# Editing a minibinder against a putative esterase

Target, a putative esterase (possibly one domain of it): MSLWRTVPDIEQINARQKNTIGEVLDIRFEGFDDESLTASMVVDHRTHQPYGLLHGGASVVLAETVGSVASYLCIDPSKFYCVGLEINANHLRGVRSGRVTAVARAIHIGRTTHVWDIRLTSDEGKASCVSRLTMAVVPLGENPPAR

Starting minibinder, 94 residues: GIRFYYVDQLAKKGPGGVTVESAASFARQLTAEVIFEPERLKAFLANLKTVSKEAQKTVIKAVKIYLKNAKNISKELRKALKKFLKDLKKILKQ

A model of the two together, with the target as the first chain:
Amino acid sequence: MSLWRTVPDIEQINARQKNTIGEVLDIRFEGFDDESLTASMVVDHRTHQPYGLLHGGASVVLAETVGSVASYLCIDPSKFYCVGLEINANHLRGVRSGRVTAVARAIHIGRTTHVWDIRLTSDEGKASCVSRLTMAVVPLGENPPAR
Amino acid sequence: GIRFYYVDQLAKKGPGGVTVESAASFARQLTAEVIFEPERLKAFLANLKTVSKEAQKTVIKAVKIYLKNAKNISKELRKALKKFLKDLKKILKQ
């Protein structure tokens, strides 16, 4: 069975990147399967650190973006919303150009928390980063957040 | 088994509808989550045995287009994609 409560709509998800950090860093959602969501991010001057390698913080932006969208697709948005609690990352290999591709897979989809395993791979097929994201699942209150 | 929806999305256009861009997108997904994970690769190939011949041809076309147009992939990735293509061609002939 599919992980997704809402079937991912890749075009709609990408349209929501407009006017966000995702647009600035050229984050593109690529596709999904029953258990995972995939996005990529450019590696160029927009995401470089001073020595011309992919900035570790940019990798974390990609990981958090993919994991946050994945969490949203697993909840009933009429009743809940998701917020990030914690993200960690281990940077395994430098990347100078091309794209990095993140795959988010669920470790835990609970009533109040989601935990995501997020692996980043370079165009060469090498692991560049492993990340874990914890999301809080929060009931909509009396005054739900503005849309 | 695992349902691989990006195979379905790619297959909608048929082999003639595969572009350099859609092939690259497919190849990034295949590279990131399938080609170097033996259990997922087995599941992916098993899934491809159950889809239409047209879908199988479309996946073959995408991998061929990517290999023809890729400039900076590693020797290991190129070898893995060529082996994957060989395995796919065997599936198509069954």

The site lay across the target's strands and adjoining loops. An acidic stretch ran through Glu30, Asp33, Asp34 and Glu35, beside the uncharged Ser36, Thr38, Thr101 and Val103. Arg28, Arg99 and Arg105 supplied positive charge, and a further loop carried Asp123, Glu124 and Gly125. The starting binder met this surface with its N-terminal segment, helix 2 and the following loop, helix 3, and the start of helix 5.

All structures and outcomes here were computed, and none was measured in an experiment. Each mutant was made from the baseline, the best design up to that point, and compared with it.

## T31S/R40Q

Benchmarked against the starting baseline, T31S/R40Q ranked far lower for predicted binding. The mutant could not be placed reliably on the target. Binder Arg40, in helix 3, had formed a salt bridge with target Asp33, which neutral glutamine cannot make. Binder Thr31, in helix 2, had only grazed target Thr121, Ser122 and Gly125. The lost charge was a plausible cause, although neither edit was tested alone.

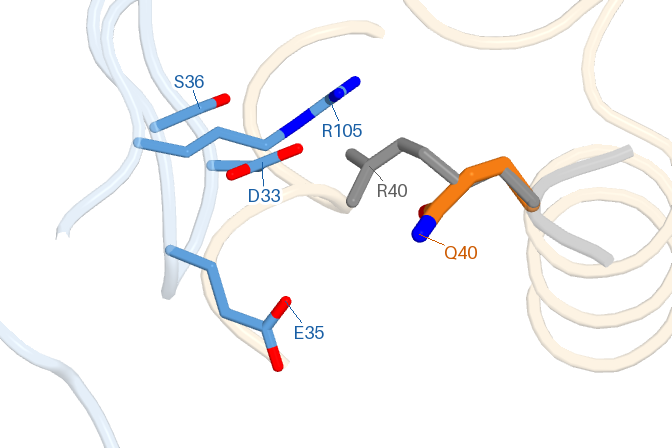
R40Q laid onto the baseline pose near target Asp33, Glu35, Ser36 and Arg105, with the old side chain gray, the new one orange and target residues blue. Each close-up shows one of several predicted models, with close polar atoms joined by dashes; the text follows the consensus of the predictions, so the two can differ.

## R28Y/L77K

Relative to the baseline, R28Y/L77K made a much poorer predicted binder, with no dependable docking. Binder Arg28, in helix 2, had paired with target Glu30 and rested against Arg99, despite the like charges of target Arg28 and Arg99. Tyrosine removed the charge needed for that pairing. In helix 5, lysine replaced a leucine that had leaned on target Glu124, and the chance of a new charge pair there evidently brought no rescue.

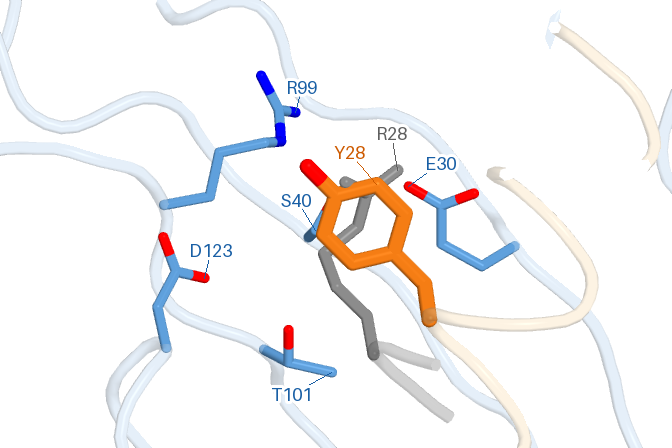
R28Y near target Glu30, Arg99 and Thr101.

## R3V/E76Y

With R3V/E76Y in place, predicted binding fell steeply and the pose became uncertain. Binder Arg3, in the N-terminal loop, had held target Asp34 through backbone hydrogen bonds and packing. Valine keeps those backbone groups but lacks a positive charge to complement the acidic loop, which may have mattered. Tyrosine also removed the charge behind the salt bridge from binder Glu76, in helix 5, to target Lys126.

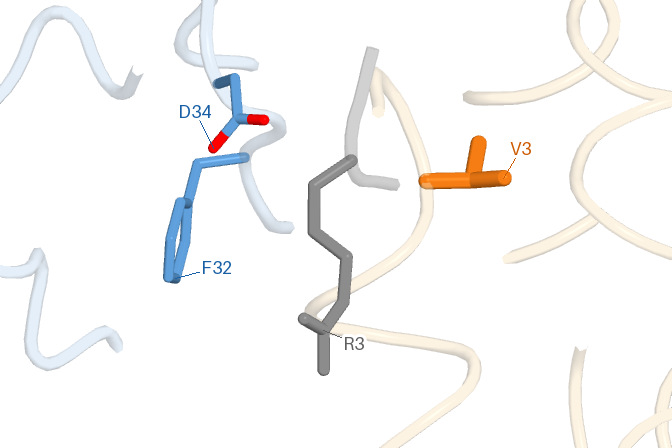
R3V laid onto the baseline pose beside target Phe32 and Asp34.

## R3E/S74G

Modelled binding suffered with R3E/S74G, and no trustworthy pose emerged. Glutamate at binder position 3 would bring a negative charge toward target Asp34. Binder Ser74, in the loop before helix 5, had touched target Glu124 and hydrogen-bonded to its backbone, using a hydroxyl that glycine lacks. Either change could have contributed.

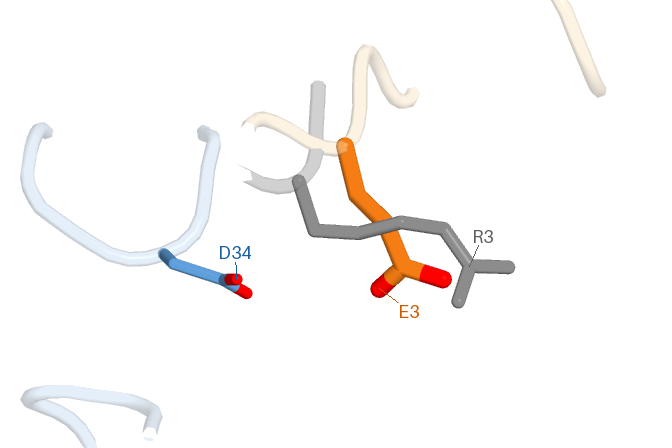
R3E beside target Asp34.

## A32L/F36I

Once A32L/F36I was introduced, the binder was predicted to be far weaker, without a settled position on the target. Binder Ala32, in helix 2, had sat against target Thr101, where leucine may have been too bulky. Binder Phe36, in the following loop, had only brushed target Gly125.

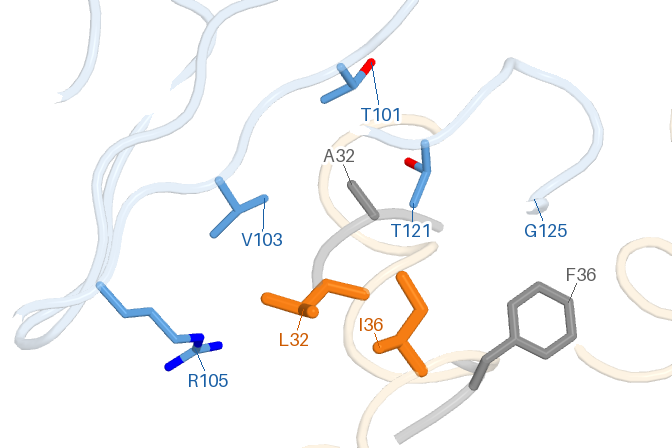
A32L and F36I near target Thr101, Val103, Arg105, Thr121 and Gly125.

## Q29R/L77H

Q29R/L77H gave a worse predicted binder. Binder Gln29, in helix 2, had hydrogen-bonded to the backbone of target Glu30 and Gly31 and lain against Glu30 and Thr38. Arginine kept only the Thr38 contact, suggesting that the amide suited this strand better. Binder His77 stayed against target Glu124 and gained a bond to the Asp123 backbone. Elsewhere, hydrogen bonds were lost from binder Glu33 to target Ser36 and from binder Ser74 to the target Glu124 backbone.

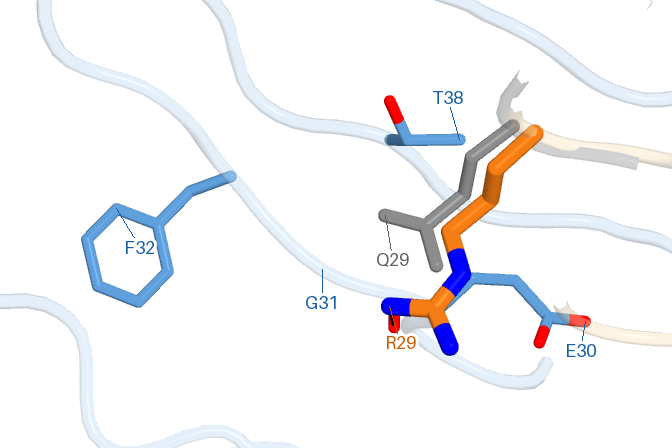
Q29R near target Glu30, Gly31, Phe32 and Thr38.

## F4L/A32G

Against the baseline, F4L/A32G ranked lower for computed binding. Binder Phe4, in the N-terminal loop, had skimmed target Phe32 and Asp33, and leucine settled more closely against Asp33. Binder Gly32 lost alanine's contact with target Thr101 and only grazed Val103, Arg105 and Thr121. Removing the methyl group may have loosened both the fit and helix 2.

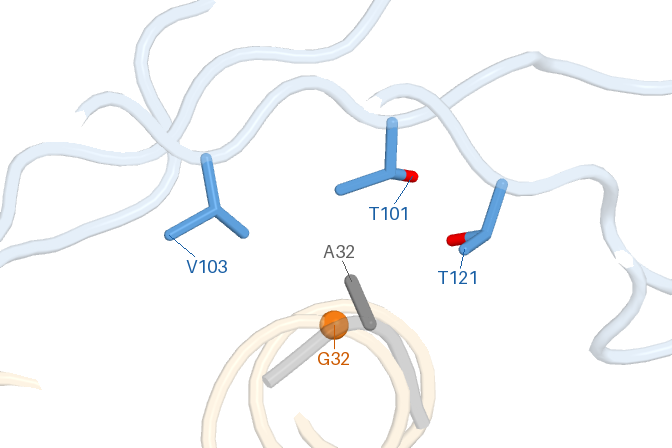
A32G near target Thr101, Val103 and Thr121.

## R28E/S74N

Relative to the baseline, R28E/S74N made a far poorer binder in the prediction, with no reliable pose. Glutamate at binder position 28 might have suited the nearby target arginines, but it would repel its former partner, Glu30. Asparagine at binder position 74 may also have been too long to reproduce serine's bond to the target Glu124 backbone.

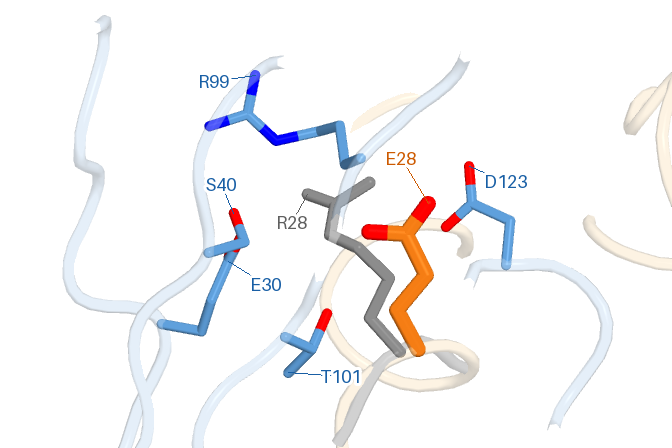
R28E laid onto the baseline pose near target Glu30, Arg99 and Thr101.

## R3E/S74H

With R3E/S74H in place, expected binding dropped sharply, and the docking was unresolved. Binder Glu3 again set an acid against target Asp34. This mutant fared worse than R3E/S74G and differed from it only at position 74, suggesting that a bulky ring beside target Glu124 cost more than having no side chain.

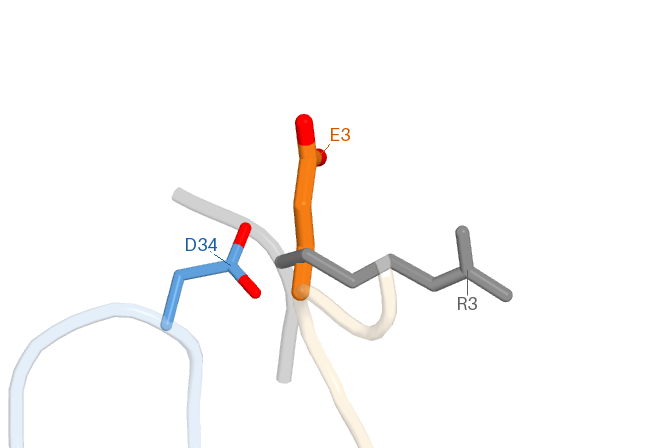
R3E next to target Asp34.

## Y6F/K89E

Predicted binding improved with Y6F/K89E. Binder Tyr6, in helix 1, had made only glancing contact with target Phe32, whereas Phe6 formed a backbone-to-backbone hydrogen bond with it. Losing the hydroxyl may have let the chain sit closer to the strand. Binder position 89, in helix 5, had no lasting target contact before or after, though an indirect contribution remained possible. Both edits were carried forward into the new baseline.

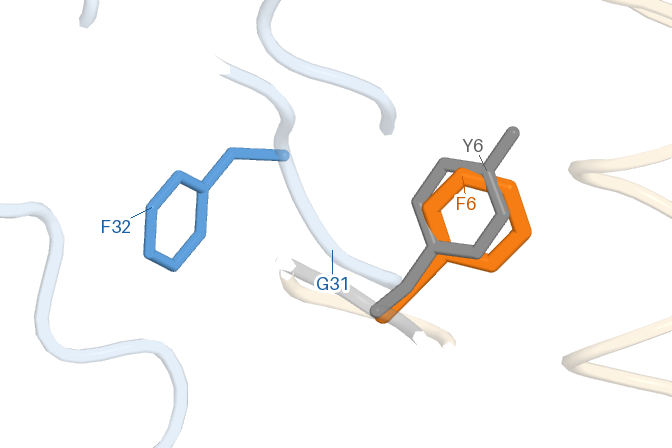
Y6F beside target Gly31 and Phe32.

## S25R/A32L

Once S25R/A32L was introduced, the binder was modelled as much weaker and could not be docked with confidence. Binder Ser25, in helix 2, had hydrogen-bonded to target Glu30. Arginine offered a complementary charge but perhaps too much length. Leucine again replaced the binder's small Ala32 against target Thr101, so crowding was plausible at either position.

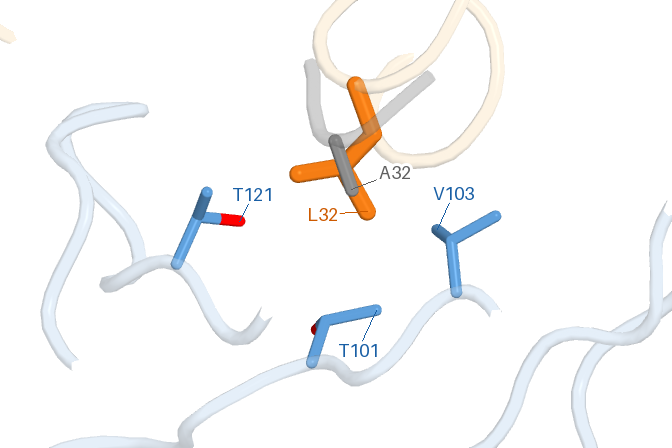
A32L near target Thr101, Val103 and Thr121.

## S25R/R28L

S25R/R28L yielded a far worse predicted binder, with an uncertain pose. It replaced both binder Ser25, which hydrogen-bonded to target Glu30, and binder Arg28, which formed a salt bridge with it. Moving the arginine one helical turn back apparently could not substitute for that arrangement.

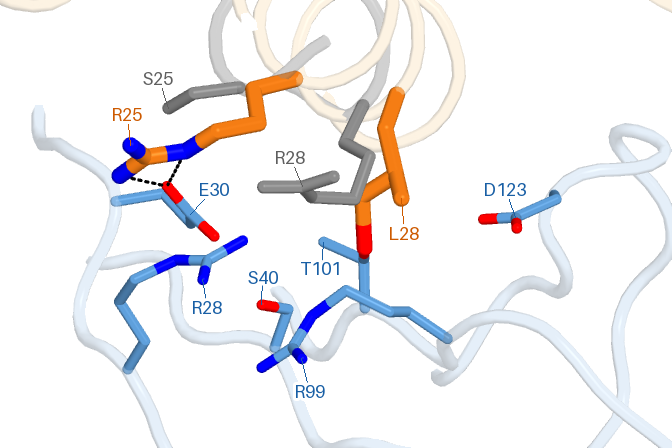
R28L and S25R near target Arg28, Glu30 and Arg99.

## Q29H/N72A

Benchmarked against the baseline, Q29H/N72A ranked far lower for predicted binding. Binder His29 lay against target Gly31, Phe32 and Thr38 and hydrogen-bonded to Thr38, but lost glutamine's bonds to the Glu30 and Gly31 backbone. As with arginine, that loss was a likely cost. In a binder loop, Ala72 also gave up asparagine's faint contacts with target Ser97 and Glu124.

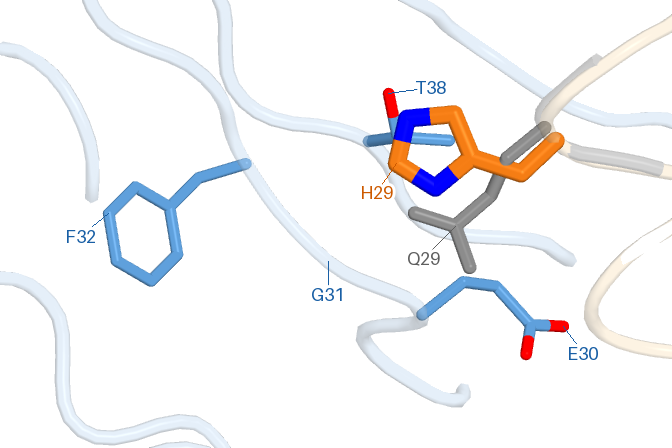
Q29H near target Glu30, Gly31, Phe32 and Thr38.

## I2L/F36G

I2L/F36G made a roughly equivalent predicted binder and was not kept. Binder Ile2 had rested on target Asp33 and Glu35, and leucine shifted to Asp34 and Glu35. Binder Phe36 lay against target Gly125 in this baseline, and glycine lost that contact. The ring therefore appeared dispensable, pointing tentatively to Leu32 as the problem in A32L/F36I.

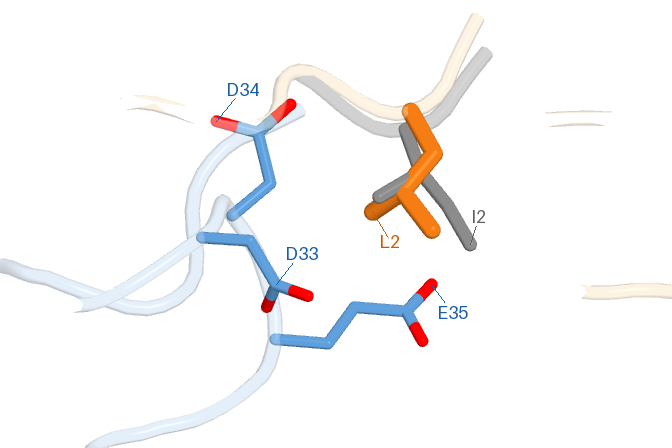
I2L beside target Asp33, Asp34 and Glu35.

## R40E/S74N

With R40E/S74N in place, computed binding fell a long way, and no credible pose remained. In this baseline, binder Arg40 had formed salt bridges with target Asp33 and Glu35 while lying against Arg105. Glutamate would face those acids with a like charge. Binder Asn74 again replaced the serine bonded to the target Glu124 backbone, so the cost could not be assigned to one edit.

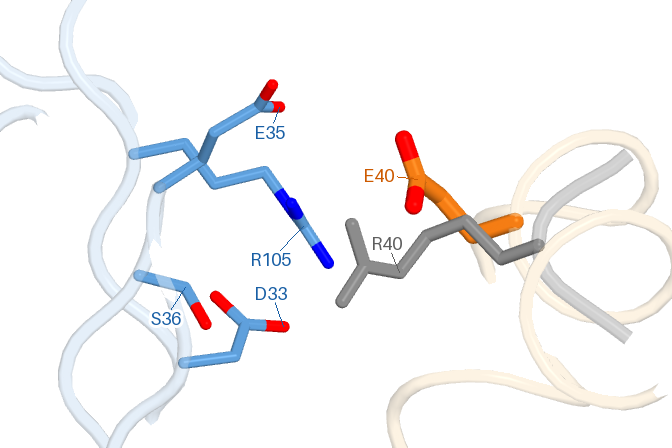
R40E near target Asp33, Glu35, Ser36 and Arg105.

## E33N/E76K

Predicted binding improved greatly with E33N/E76K. Binder Glu33, in helix 2, had hydrogen-bonded to target Ser36 and, through its backbone, to Arg105, but sat close to the like charge of Asp33. Asparagine hydrogen-bonded to Asp33, Ser36 and Arg105 and kept the contact with Val103, plausibly turning a repulsion into an attraction.

Binder Glu76 had by then only brushed target Lys126, and Lys76 made no persistent contact. Binder Arg40 also stopped resting against target Arg105. The contacts pointed to Asn33, although it was never tested alone. Both edits joined the baseline.

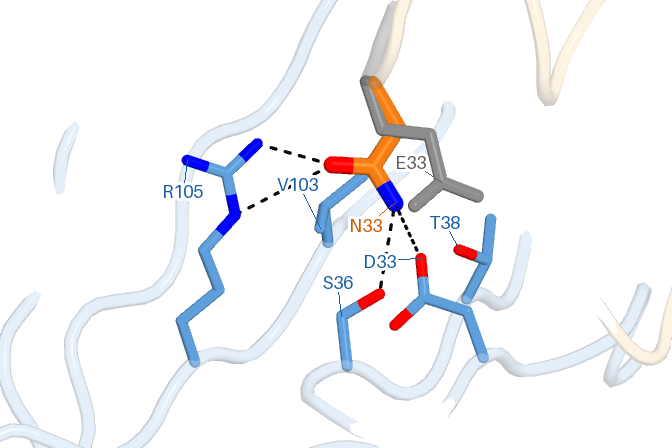
E33N among target Asp33, Ser36, Thr38, Val103 and Arg105.

## G17D/V51L

Once G17D/V51L was introduced, the binder was predicted to be neither appreciably tighter nor weaker. Both positions lay in binder loops without sustained target contact before or after, which probably explained the tolerance. The baseline was retained.

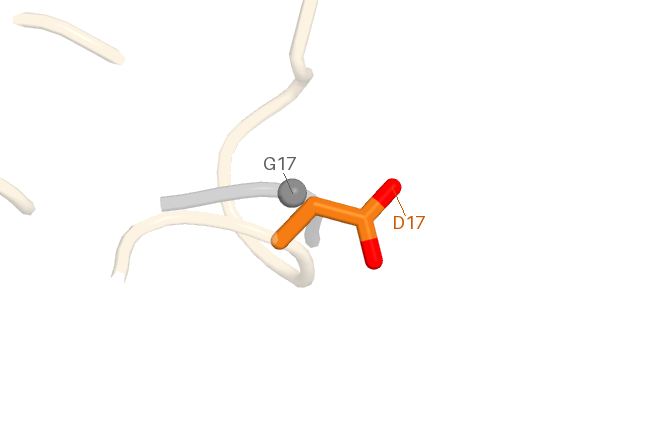
G17D, with no target residue close enough to draw.

## T50S/E54K

T50S/E54K brought essentially no change in predicted binding. Binder position 50, in helix 3, and position 54, in helix 4, held no stable contact with the target in either form, consistent with even a charge reversal having little effect. Neither edit was kept.

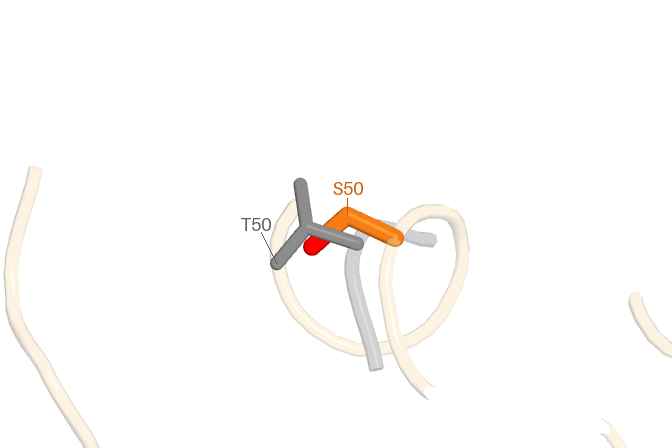
T50S, with no target residue near enough to show.

## The final design

The best design overall carried Y6F/E33N/E76K/K89E. It was predicted to bind far better than the start, with a confidently modelled interface.

Final minibinder: GIRFYFVDQLAKKGPGGVTVESAASFARQLTANVIFEPERLKAFLANLKTVSKEAQKTVIKAVKIYLKNAKNISKKLRKALKKFLKDLEKILKQ

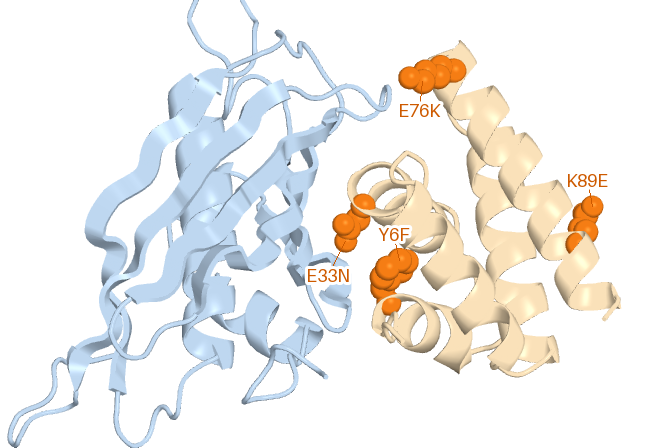
The whole final complex, with the target pale blue, the binder pale orange and the side chains that differ from the start as orange spheres.

## What this target wants from a binder

The predictions favored a helix 2 that matched the target strands closely. Binder Ser25 and Arg28 engaged target Glu30, the Gln29 amide bonded to the Glu30 and Gly31 backbone, and the small Ala32 fitted against Thr101. At binder position 33, the preferred design had a neutral amide able to hydrogen-bond with target Asp33, Ser36 and Arg105.

Around that helix, they favored positive charge toward the acidic loop, with binder Arg3 at target Asp34 and binder Arg40 at Asp33 and Glu35. Binder Tyr5 and Phe6 secured target Phe32 through backbone hydrogen bonds, while the small, polar Ser74 and the nonpolar Leu77 met target Glu124. Binder Glu21 and Glu37 formed salt bridges with target Arg28 and Arg105, respectively, but were never varied.

Since every edit came paired, these preferences remained inferences. The predictions argued against acids at binder positions 3, 28 and 40, bulky side chains at 25, 32 and 74, glycine at 32 or 74, and giving up the backbone bonds of Gln29. They tolerated the tested changes at the interface edge and away from the target.